Editing a minibinder against ribosomal protein uL23

The target is large ribosomal subunit protein uL23 from the Patescibacteria group.

Target sequence: MKPHVSEKAAYLADRGVYVFDVPLHANKVEIRKAVEALYKVNVTNVRTERGIGKIVRRGRVAGKRSDWKKALVEVQKGQSINLVEGV

Starting binder sequence: MDLKELAKEAKKVLKEFLKENGYSPKSAKARKVAYEFVDKISKEYGYSHSLYIALAIVFSRFLNQ

Predicted starting complex, target first:
Amino acid sequence: MKPHVSEKAAYLADRGVYVFDVPLHANKVEIRKAVEALYKVNVTNVRTERGIGKIVRRGRVAGKRSDWKKALVEVQKGQSINLVEGV
Amino acid sequence: MDLKELAKEAKKVLKEFLKENGYSPKSAKARKVAYEFVDKISKEYGYSHSLYIALAIVFSRFLNQ
């Protein structure tokens, strides 16, 4: 049995990249500041991606779209985001 | 109140609400409730952009687990 975390998510975390869901209106600067404030890490890069699968999945067809998108947040090497307890 | 502590308390409130109403965290209803909670909490505590985004991040992680 495989862990609940996807292989892609584990691969990214090993490289210091973490995936979050964020509001569609959030820009990269806002996301960086929030992540740095929450987890006390230095963010070196932020990318955002709307879920392509939502179009295939009919999310767009339902009229009500998730107001969220994925953010890929890269942290400084040697740092990590502690996901066990807290936020 | 510390941002991290506020976010932790907000997550607890959302979790209890979903439990009391029988909503699965994966349901569309849970997601709608989370959107509303982020908005309400941000307004209640004196809206700031960083608070709004931080709550959204915390709630989305909770719902996606």

All structures and outcomes here are computed predictions, and none has been confirmed by experiment.

What happens when the binder's first helix takes A7S and K11H together? The pair is expected to reduce affinity, so the starting design remains the current lead. Originally, A7 grazes target V87 and K11 hydrogen bonds to the backbone of target G86. The variant has no reliable pose, and neither edit can be singled out.

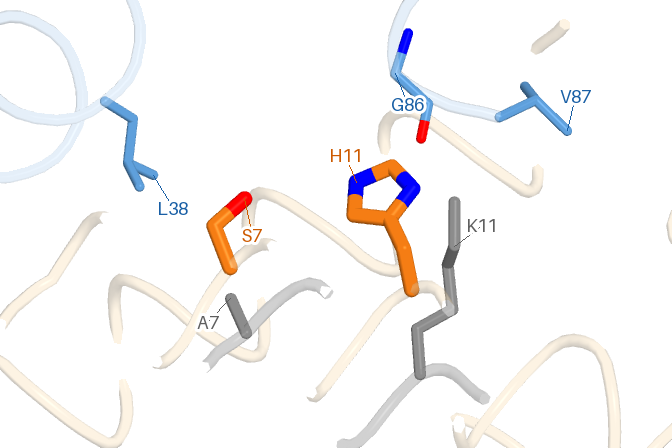
A7S and K11H near target L38, G86 and V87, with old side chains in gray, new ones in orange and target residues in blue. Throughout, dashed lines are the polar contacts of just the one model drawn; the discussion ignores those that don't recur across predictions.

How does L3V, early in the same helix, fare? It comes out far ahead in the prediction and becomes the current lead. Leucine touches target A37 and L38, while the shorter valine keeps only A37. Binder D2 gains a salt bridge to target K40, suggesting that less bulk lets this end of the binder settle more favorably.

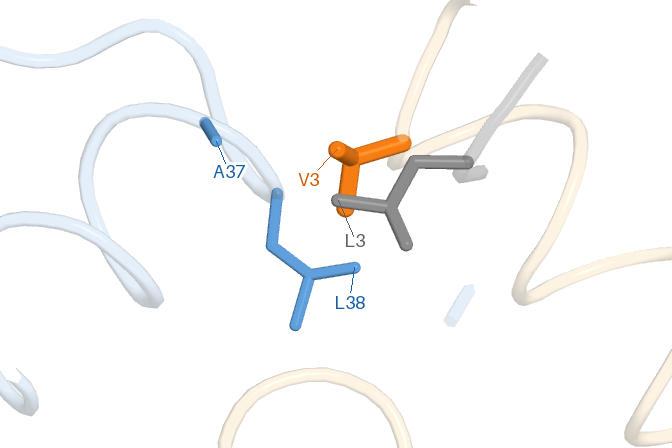
L3V beside target A37 and L38.

What does S60A do in the third helix? It is predicted to destabilize the complex greatly and is dropped. Serine hydrogen bonds to target D21 and rests against target W68. Alanine lacks the hydroxyl for that bond, a plausible cause, though the variant's placement is too uncertain to confirm it.

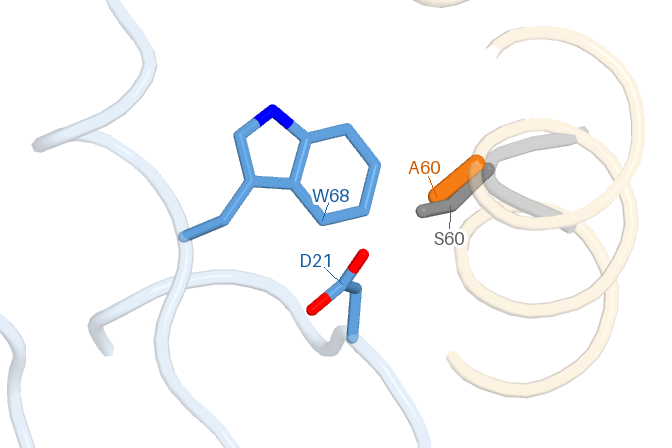
S60A laid onto the earlier design's pose, with target D21 and W68.

What about A28I with R31A in the second helix? The predicted effect is strongly negative, and both are discarded. A28 only brushes target A62, while R31 lies near the similarly charged target R65. Removing that repulsion might seem helpful, so these contacts do not explain the result, and the variant has no dependable pose to inspect.

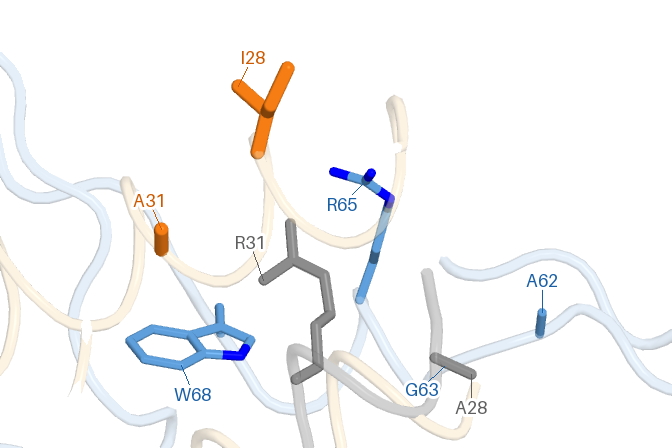
A28I and R31A laid onto the earlier design's pose, near target A62, R65 and W68.

How do H49R and S50T affect the third helix's fit? Together they are expected to enhance affinity, and both join the current lead. Histidine's hydrogen bond to target E30 becomes a salt bridge from arginine, while threonine lies against target K33 as serine did. Pairing opposite charges is the likely benefit, but neither edit is tested alone.

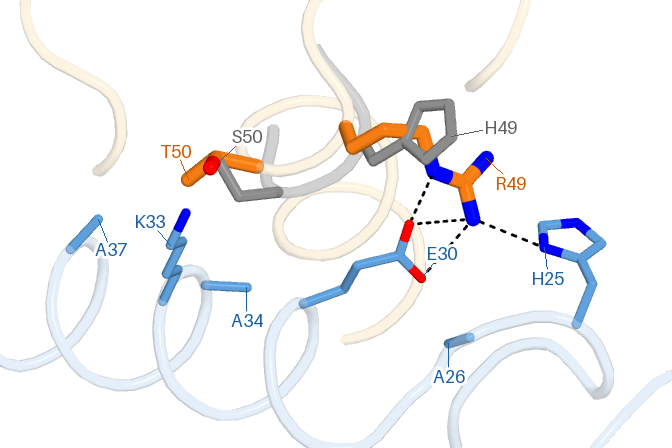
H49R and S50T with target E30, K33 and their neighbors.

Does A54G, further along that helix, make a difference? The prediction is essentially unchanged, and alanine stays. Its methyl group contacts target L38, whereas glycine only skims target A34 and L38. That small contact appears to be dispensable.

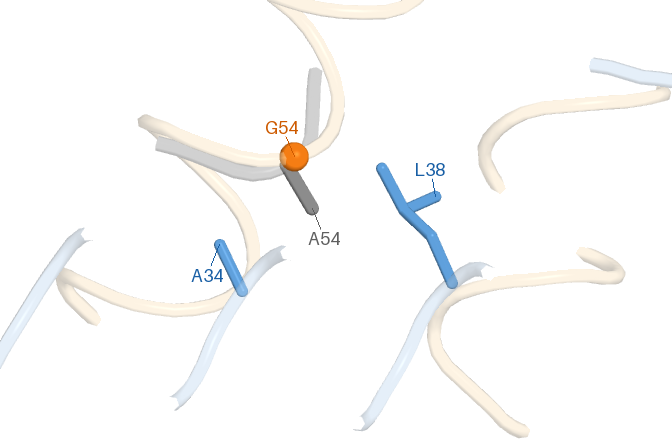
A54G facing target A34 and L38.

And A54M at the same position? This falls far behind in the prediction and is set aside. Methionine meets target A34 and A37 instead of L38, and binder D2, V3 and K4 lose their respective contacts with target K40, A37 and L38. Since glycine is tolerated, the trouble is probably bulk that displaces the start of the binder.

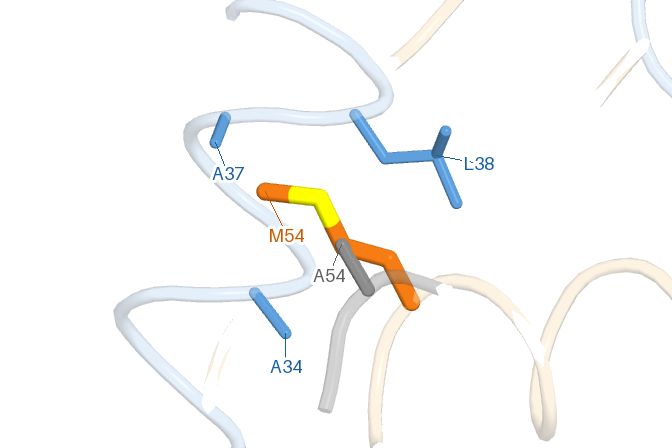
A54M among target A34, A37 and L38.

What follows from A56L, also in the third helix? Predicted affinity stays about level, and the edit is not kept. Leucine sits against target P23 and W68, just as alanine does. Binder R61 gains contact with target L83, while hydrogen bonds from binder Y35 to target W68 and binder S60 to target D21 disappear. There seems to be room here, but no net reward for filling it.

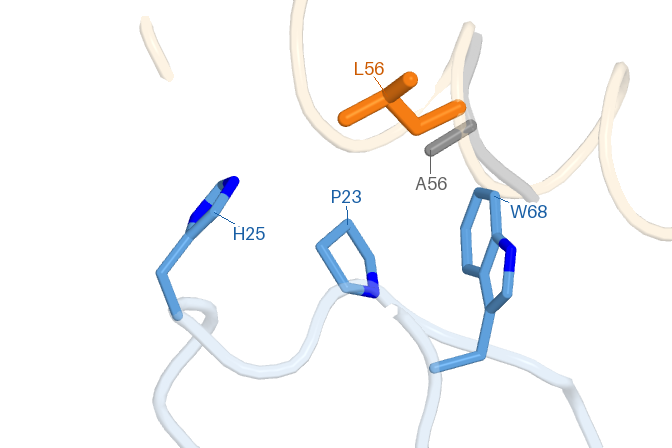
A56L next to target P23, H25 and W68.

How does the third helix take I53M? The edit is predicted to destabilize the complex, so isoleucine remains. It nestles among target P23, A26, E30 and A34, and methionine keeps these partners while also reaching target I31. Touching more residues need not help: this patch may prefer a compact, branched side chain to a long, flexible one.

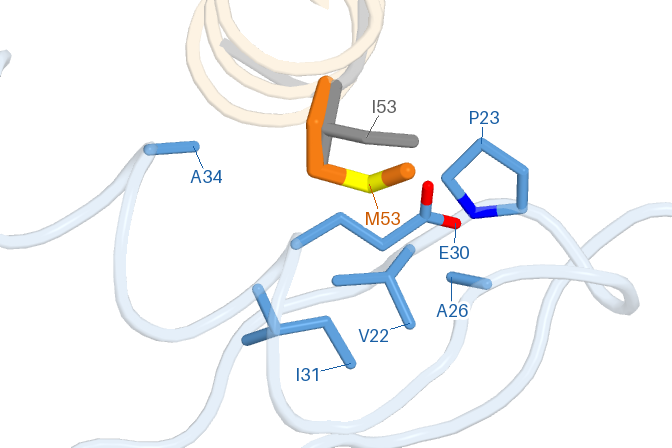
I53M surrounded by target P23, A26, E30, I31 and A34.

What if I53M and A54M are combined? The pair is expected to reduce affinity sharply and is rejected. M53 gains target V22 and I31 but gives up A34, which M54 now touches along with target A37 and L38. As with A54M alone, binder D2 and V3 lose target K40 and A37, again suggesting crowding.

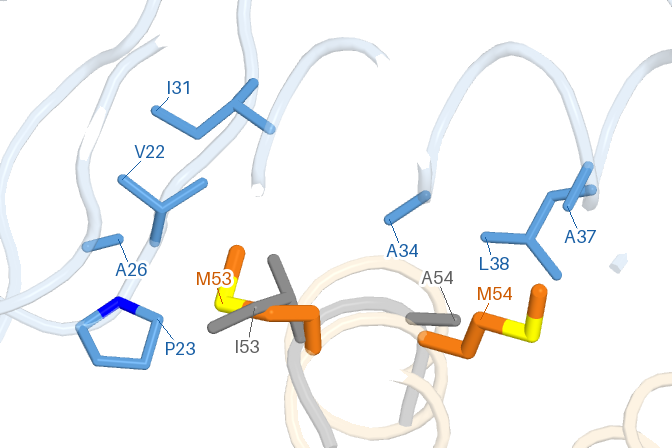
I53M and A54M with target V22, I31, A34, A37 and L38.

Where do T50R and Y52V, both in the third helix, leave the design? It lands far behind in the prediction, and neither carries forward. Arginine loses threonine's contact with target K33 and finds no steady partner, while valine scarcely reaches target P23, where tyrosine rested. Repulsion from the lysine and lost ring packing could both contribute, as could the loss of binder D2's salt bridge.

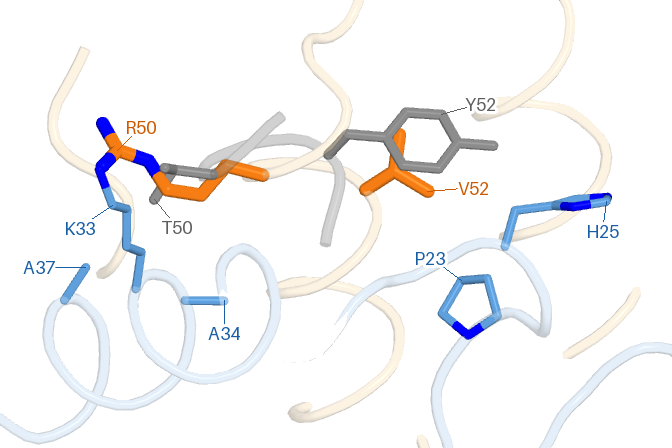
T50R and Y52V near target P23 and K33.

Back in the first helix, what does A7R do? Its predicted effect is large and negative, so alanine is retained. In the current lead, alanine lightly touches target L38, whereas arginine lies against target V87. Binder K8 loses V87, binder K4 loses L38, and the D2 salt bridge breaks. The long side chain may gain its contact at its neighbors' expense.

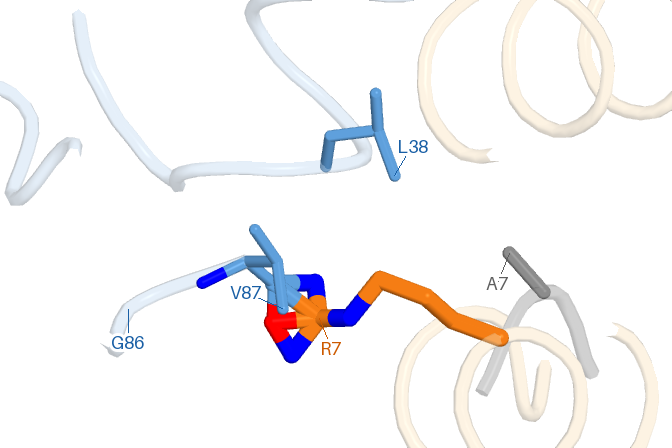
A7R alongside target L38, G86 and V87.

How does R61I fare near the end of the third helix? It is expected to reduce affinity and is not adopted. Both side chains contact target F20, but arginine also hydrogen bonds to target Y39 and the backbone of target L83 and V87. Isoleucine's side chain cannot make those bonds, which probably accounts for the decline.

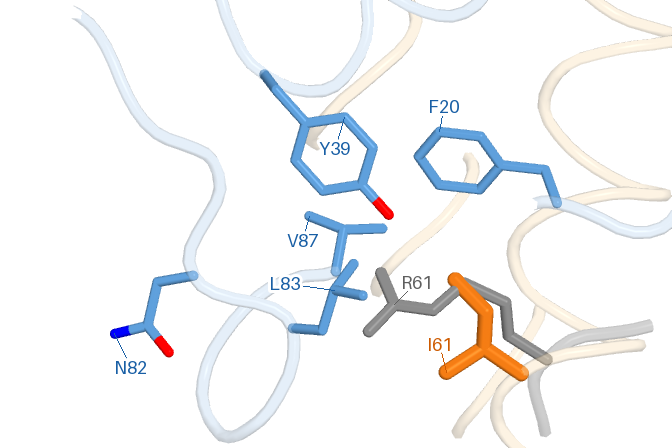
R61I with target F20, Y39, L83 and V87.

What does A56M bring to the middle of that helix? The prediction is roughly a tie, and the current lead stands. Methionine keeps alanine's contacts with target P23 and W68, amid gains and losses elsewhere. As with leucine, the site appears to accept a larger nonpolar side chain without needing one.

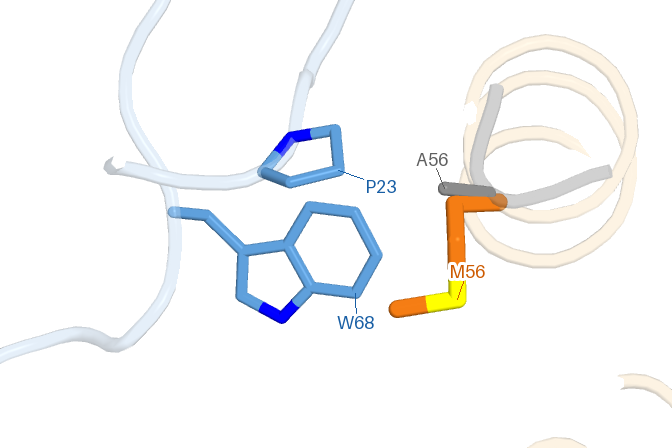
A56M beside target P23 and W68.

What comes of pairing R49E with V58F in the third helix? They are predicted to destabilize the complex severely, and both are left out. Glutamate still touches target E30, but like charges replace the salt bridge. Phenylalanine keeps valine's partners, target L38 and V87, while binder I53 loses target P23. Repulsion fits the earlier result with arginine, though the larger ring may share the blame.

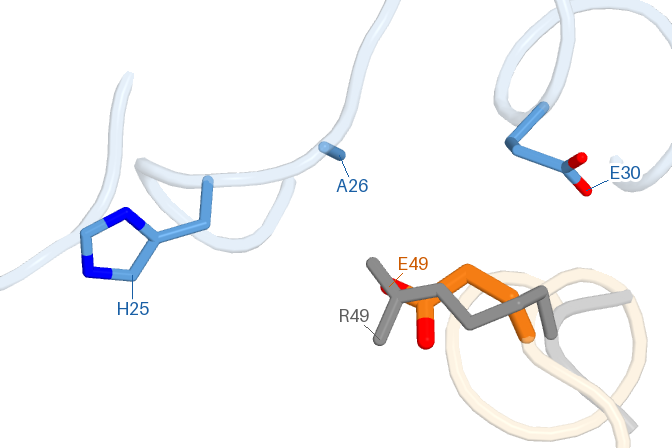
R49E near target H25, A26 and E30.

What is the effect of L6K in the first helix? It is predicted to stabilize the complex and enters the current lead. Neither leucine nor lysine makes steady contact with the target, so direct contacts do not explain the gain.

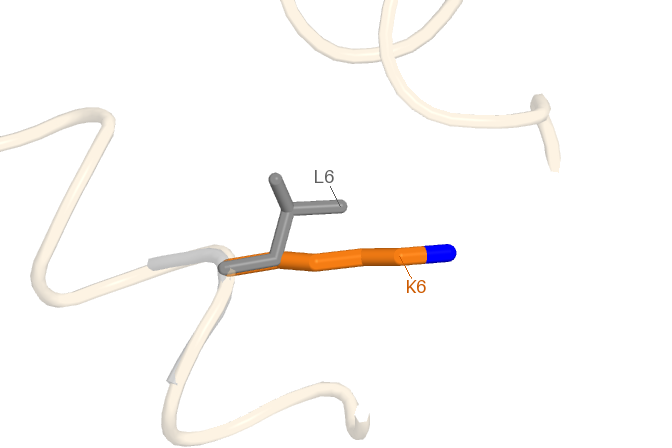
L6K, with no target residue close enough to be drawn.

The best design overall carries L3V, L6K, H49R and S50T, and comes out far ahead of the start in the prediction, with a confidently modelled interface.

Final binder sequence: MDVKEKAKEAKKVLKEFLKENGYSPKSAKARKVAYEFVDKISKEYGYSRTLYIALAIVFSRFLNQ

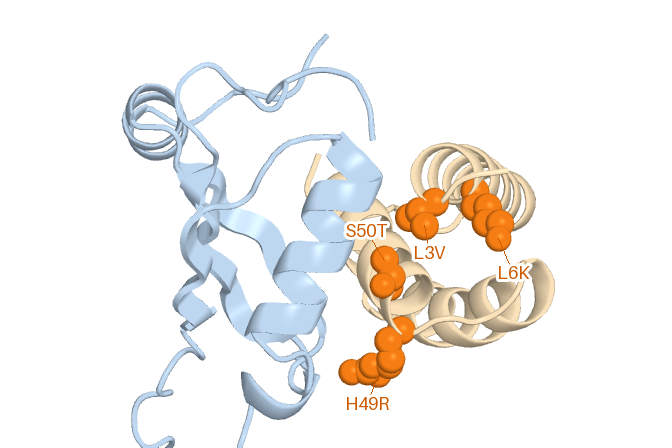
The whole final complex, with the target in pale blue, the binder in pale orange and side chains that differ from the start as orange spheres.

For this target, the predictions favor a binder whose third helix lays a nonpolar face across target F20, V22, P23, A34 and L38. Binder Y52, I53, I57 and V58 supply much of it, with isoleucine preferred over methionine at 53. Position 54 does best small, while 56 accepts alanine, leucine or methionine.

Around that face, the predictions favor matched polar side chains: arginine at 49 opposite target E30, together with threonine at 50; serine at 60 beside target D21; and arginine at 61 reaching target Y39 and nearby backbone. In the first helix, they favor valine at 3, lysine at 6 and alanine at 7, with binder D2 free to pair with target K40.

The single edits to avoid, by these predictions, are those adding bulk at 7 or 54, putting methionine at 53, or removing the polar groups at 60 or 61. A like charge facing target E30 or K33 also looks unfavorable, although that evidence comes only from paired edits.